# Minibinder variants against a Nocardioides GNAT acetyltransferase

The target is a GNAT superfamily N-acetyltransferase from Nocardioides.

Target sequence: MDAMVVRNLRPGDEQAVAALVASCSEECLRDRFFGVVADPVARLAAQVREAVWEGCATAAFGYGDVMVALAVGLPDRSGTTWDLGLLVCDEWQGVGVGTLLLHRLVSEAESAGALPVALVEAANARARRLARRLHRSRRGCSLRVEIA

Starting binder: MAKTYYVIFIIGADGRPIAVVVEDDDDDAEEFPSWVEDLREDLEDMDAEVLYAPVTAEDEEEAEEKAEEIYEEYLKARR

All structures and effects on binding here are computed predictions, not measurements.

## 1. F9V/A19E/M46Y

Carrying F9V/A19E/M46Y, the binder is predicted to attach far less firmly than the starting design. Originally, binder F9 and A19 touch target M1, the A19 backbone hydrogen-bonds to target D2 and M4, and binder M46 lies against target R133. The variant cannot be placed reliably. A smaller side chain in strand 1 or a new charge in strand 2 may upset the pairing, but no swap can be singled out. The start remains the running best.

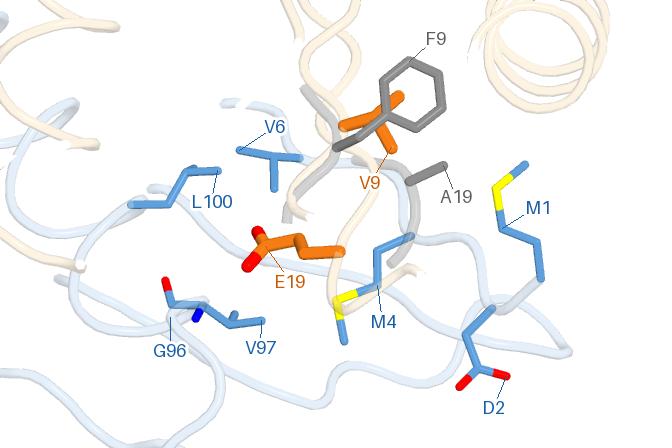
A19E and F9V laid onto the earlier pose, with old side chains gray, new ones orange, and target residues including M1, D2 and M4 blue. Dashes in these pictures mark polar contacts in a single prediction; a bond that most other predictions lack is treated as absent in the text.

## 2. V20L/D38N/E60S

The takeaway for V20L/D38N/E60S: predicted binding improves. In strand 2, the longer L20 keeps target V6 and L100 and also reaches M4. In helix 1, D38N trades a salt bridge with target R138 for contact with R139, while S60 in helix 2 stays on target V5. Binder P17 gains a backbone hydrogen bond to target D2, and binder E23 a salt bridge to target R7. Fuller hydrophobic packing is one possible cause. All three swaps carry forward.

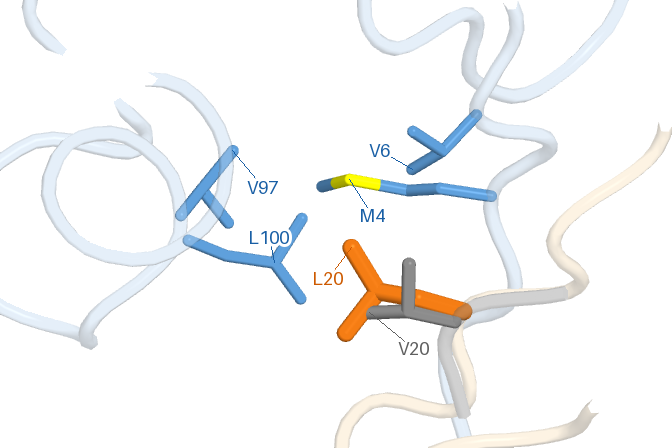
V20L with target M4, V6, V97 and L100.

## 3. D24E/E41Q

In terms of modelled binding, D24E/E41Q is neither a gain nor a loss. The longer loop residue E24 keeps the salt bridge to target R104 but drops a hydrogen bond to the target N8 backbone. In helix 1, E41Q gives up a salt bridge to target R139 and only grazes S137. These polar contacts appear dispensable, and the running best stands.

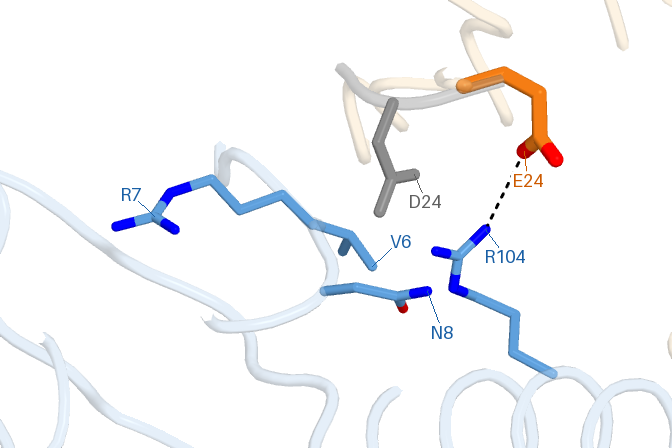
D24E with target R7, N8 and R104.

## 4. E64Q

Flagging E64Q: predicted binding is probably indistinguishable from the running best. Glutamate and glutamine at this helix 2 position both rest against target A3, which suggests that the charge adds little beside a small nonpolar residue. The swap is not kept.

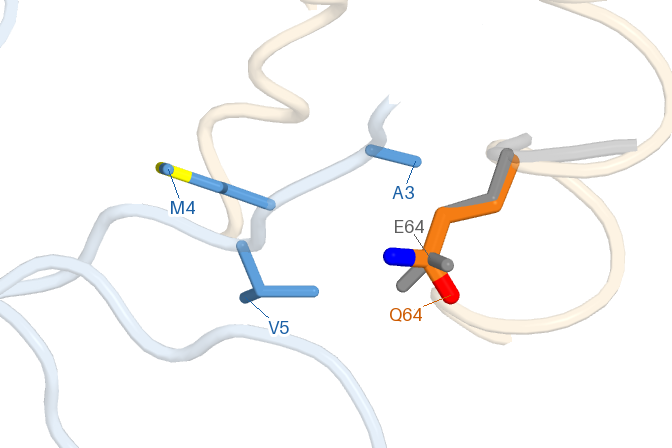
E64Q with target A3, M4 and V5.

## 5. I10E

Carrying I10E, the binder is expected to hold the target far less firmly. In strand 1, I10 touches target G96, whereas E10 meets V95. Binder I8 also loses target L100, and binder L20 loses target V6. The likely cost is placing a carboxylate, which prefers water, against a nonpolar patch. The swap is dropped.

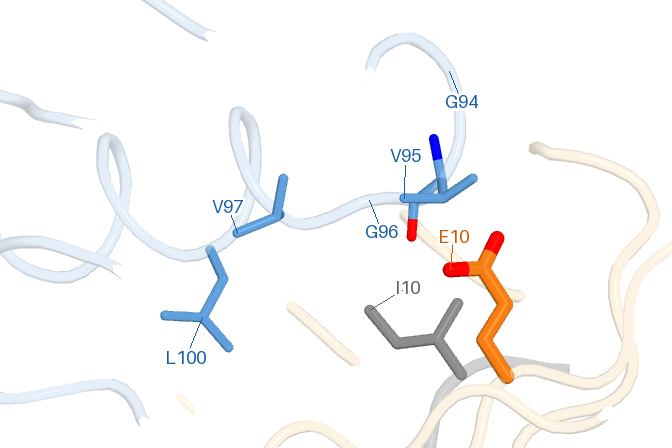
I10E with target V95, G96, V97 and L100.

## 6. L39A

For L39A, the takeaway is that computed binding holds steady. Alanine in helix 1 still reaches target L100 and H103 but lets go of T99. Elsewhere, the binder E23 backbone gains a hydrogen bond to target R104. The full bulk of leucine seems unnecessary, though with nothing gained overall, L39 stays.

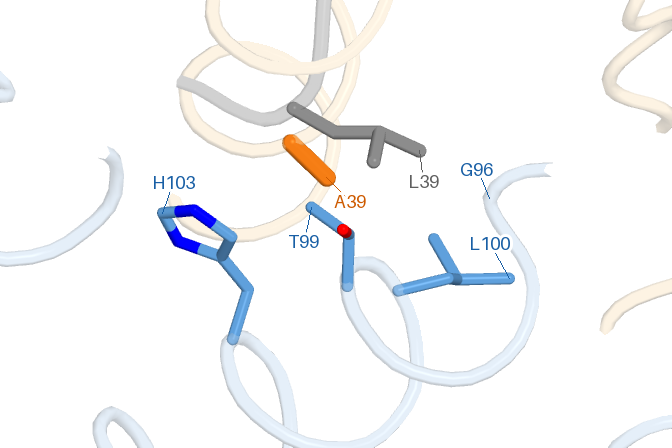
L39A with target T99, L100 and H103.

## 7. L39Y/E68Q

In terms of predicted binding, L39Y/E68Q is a step backward from the running best. Binder Y39 keeps leucine's partners and hydrogen-bonds to the target G96 backbone, while Q68 in helix 2 stays on target M1. However, binder I10 loses target G96 and binder I8 loses target L100. Since alanine is tolerated at 39, the large ring may be crowding strand 1 away, although E68Q could contribute. Neither swap is kept.

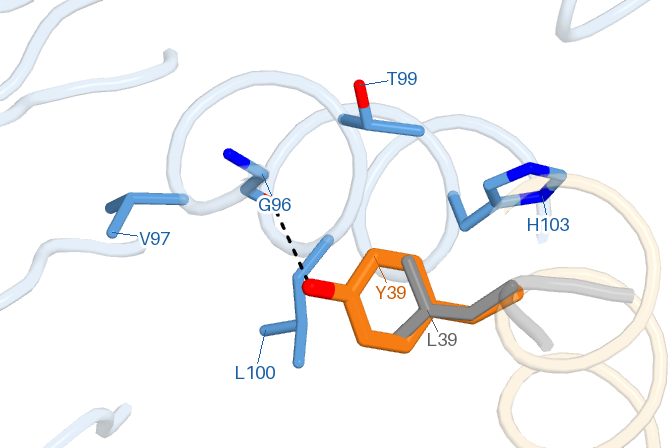
L39Y with target G96, T99, L100 and H103.

## 8. E23M

Flagging E23M: probably looser than the running best, as modelled. In strand 2, M23 preserves backbone pairing with target V6 and contact with R7, but loses the R7 salt bridge and the contact with V5. That bridge also disappears without penalty in variants 3 and 6, so it is an incomplete explanation. An acid may suit this arginine-rich area more generally. E23 stays.

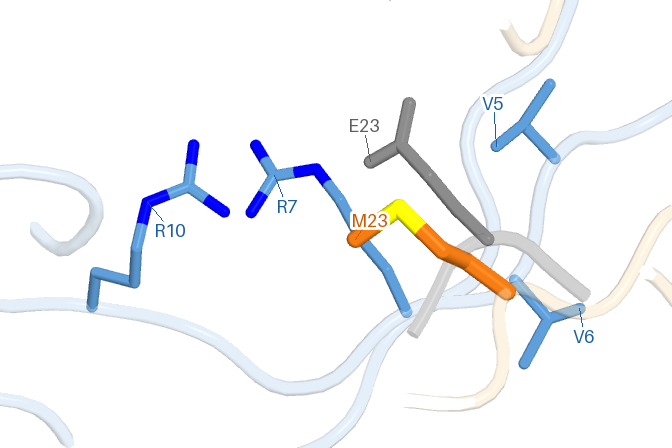
E23M with target V5, V6, R7 and R10.

## 9. A19P/N38Q

Carrying A19P/N38Q, the binder is predicted to attach with about equal firmness. Proline has no backbone NH, and binder P19 loses the hydrogen bond to target D2 while keeping the one to M4 and adding contact with A3. Binder P17 also releases target M1 and D2. Binder Q38 now hydrogen-bonds to target R138. Gains may offset losses, and the running best is unchanged.

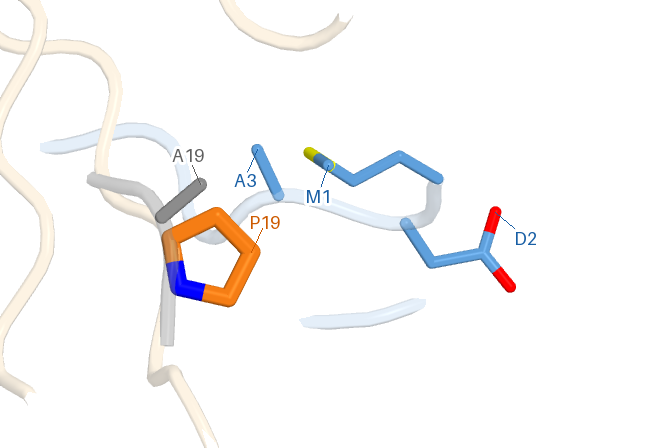
A19P with target M1, D2 and A3.

## 10. P17L/D25E/E41Y

The takeaway for P17L/D25E/E41Y: expected binding deteriorates sharply. In the running best, binder P17 touches target M1 and pairs with the D2 backbone, loop residue D25 has no lasting partner, and binder E41 forms a salt bridge with target R139. No dependable arrangement emerges for the variant, so its contacts cannot explain the drop. Added bulk at 17 or 41 is only a guess. The swaps are discarded.

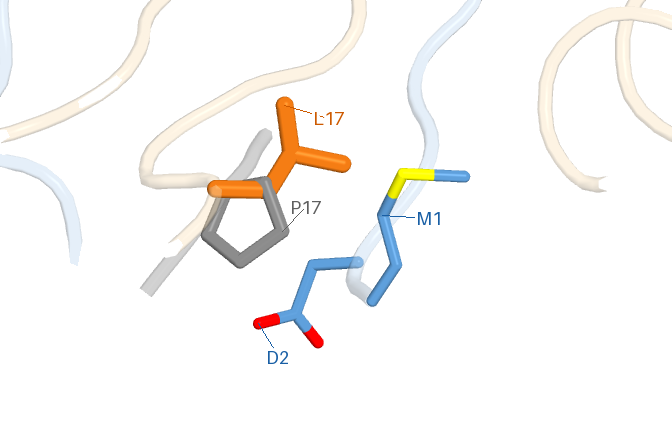
P17L laid onto the earlier pose, with target M1 and D2.

## 11. A19I

For computed binding, A19I is a step back from the running best. Binder I19 retains backbone pairing with target D2 and M4 and adds contact with A3. Nearby, binder F9 loses target M1 and binder P17 loses its hydrogen bond to target D2. Similar losses accompany proline in variant 9 without harm, so isoleucine's branched bulk may be the difficulty. A19 stays.

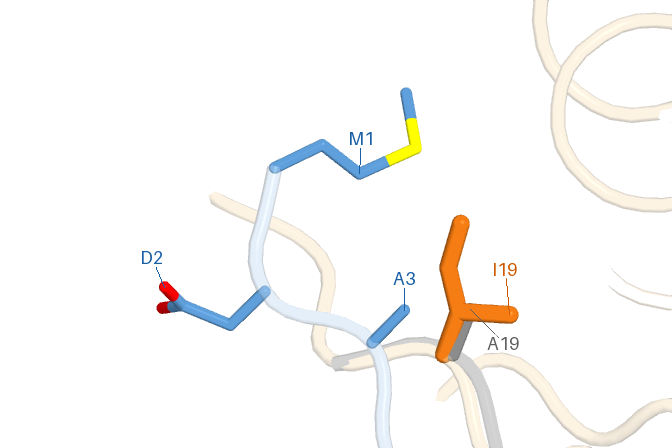
A19I with target M1, D2 and A3.

## 12. N38Q

Flagging N38Q: probably level with the running best in predicted affinity. The longer amide exchanges contact with target R139 for a hydrogen bond to R138, which may be worth little where water competes for it. This also suggests that A19P is roughly neutral in variant 9. N38 is retained.

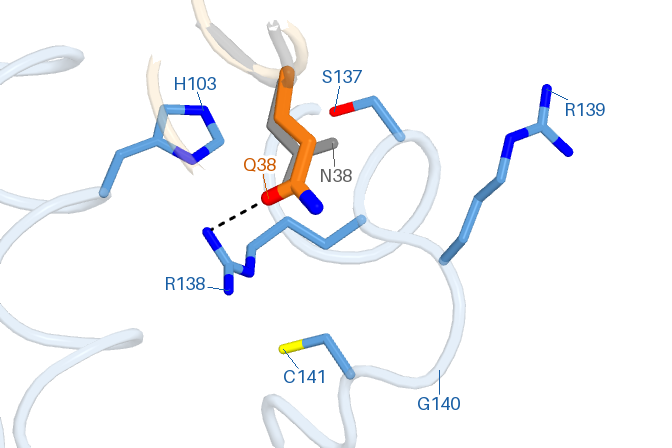
N38Q with target H103, S137, R138 and R139.

## 13. S34K

Carrying S34K, the binder is expected to attach more firmly. Neither serine nor lysine at this helix 1 position touches the target consistently, so direct contacts do not explain the gain. Elsewhere, binder A19, L20 and V21 pick up target A3, V97 and V5 respectively, while binder I10 loses target G96 and binder L20 loses target V6. Lysine may stabilize this acidic helix, since it favors helices more than serine does. S34K joins the running best.

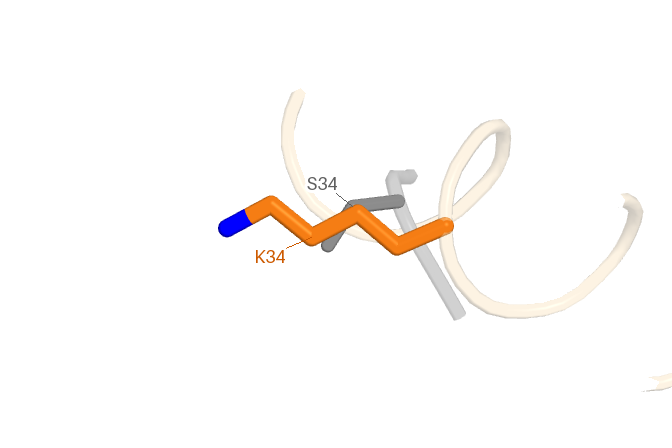
S34K, with no target residue close enough to be drawn.

## 14. E41Q/M46V

The takeaway for E41Q/M46V: modelled binding holds steady. Binder E41 now only brushes target S137, and Q41 does the same. In helix 1, M46 touches target G94, whereas the shorter V46 has no regular partner. The binder D42 backbone also loses a hydrogen bond to target R133. This end of the helix appears to contribute little, and neither swap is kept.

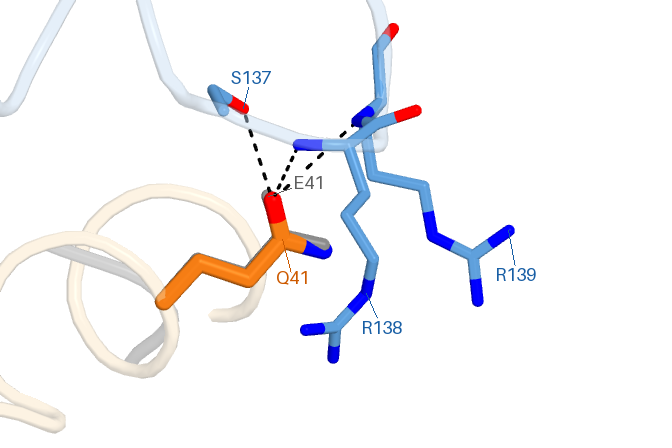
E41Q with target S137, R138 and R139.

## 15. E23L/E41R

In terms of predicted binding, E23L/E41R is a large step backward. In the running best, binder E23 touches target R7, forms a salt bridge with R10, and hydrogen-bonds through its backbone to V6 and R104. L23 merely touches target V6, while binder R41 gains a hydrogen bond to the target S137 backbone.

Binder L20 now pairs with target D2 and binder I18 loses target W92, suggesting that strand 2 slips out of register. Variant 8 makes E23L the likelier cause, but E41R is not tested alone. Both are dropped.

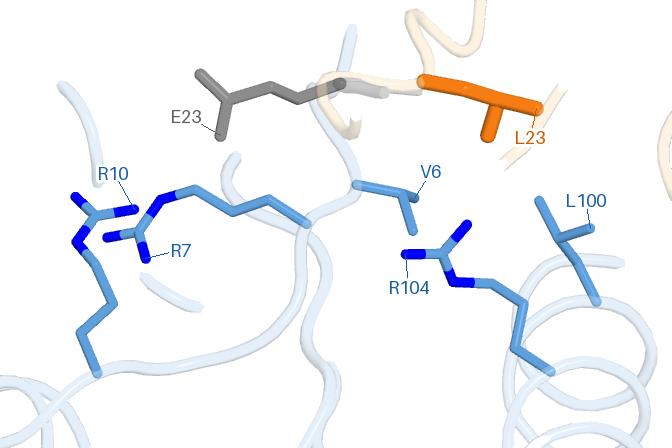
E23L with target V6, R7, R10 and R104.

## 16. P17A/E64V

Flagging P17A/E64V: probably tighter than the running best, by prediction. Binder A17 keeps proline's contact with target M1 and its backbone bond to D2. Binder V64 stays on target A3 but loses V5, as does binder V21. The contacts do not account for the gain. Alanine may relax the strand, or valine may better match the nonpolar target A3, but their effects cannot be separated. Both carry forward.

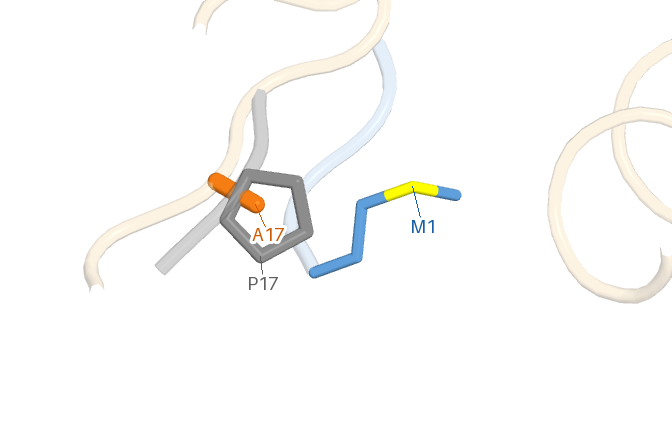
P17A with target M1.

## The best design and what the target wants

Variant 16 is the overall best. It carries P17A/V20L/S34K/D38N/E60S/E64V and is predicted to bind far better than the start, with a confidently modelled interface.

Final binder: MAKTYYVIFIIGADGRAIALVVEDDDDDAEEFPKWVENLREDLEDMDAEVLYAPVTAEDSEEAVEKAEEIYEEYLKARR

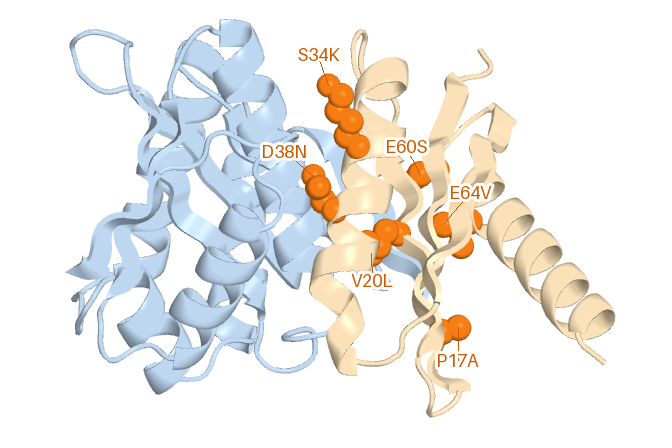
The whole final complex, with the target pale blue, the binder pale orange, and side chains that differ from the start as orange spheres.

The predictions favor a binder strand whose backbone, at positions 17, 19, 21 and 23, pairs with target D2, M4 and V6. Compact side chains suit 17 and 19, and glutamate suits 23, near target R7 and R10.

They also favor nonpolar packing alongside that strand: binder I18 on target W92 and V95, binder L20 on target M4, V97 and L100, and binder I8, W35 and L39 around target L100. Binder F9 and Y71 cover target M1, and binder V64 meets target A3. Positions 8, 18, 35 and 71 are never varied, so their roles rest on modelled contacts alone. Lysine is favored at binder 34 despite having no steady partner, while the conservative polar swaps D24E, N38Q and E41Q make little difference.

The predictions argue against an acid at binder 10, isoleucine at 19, a hydrophobic replacement at 23 and, less certainly, a large aromatic at 39.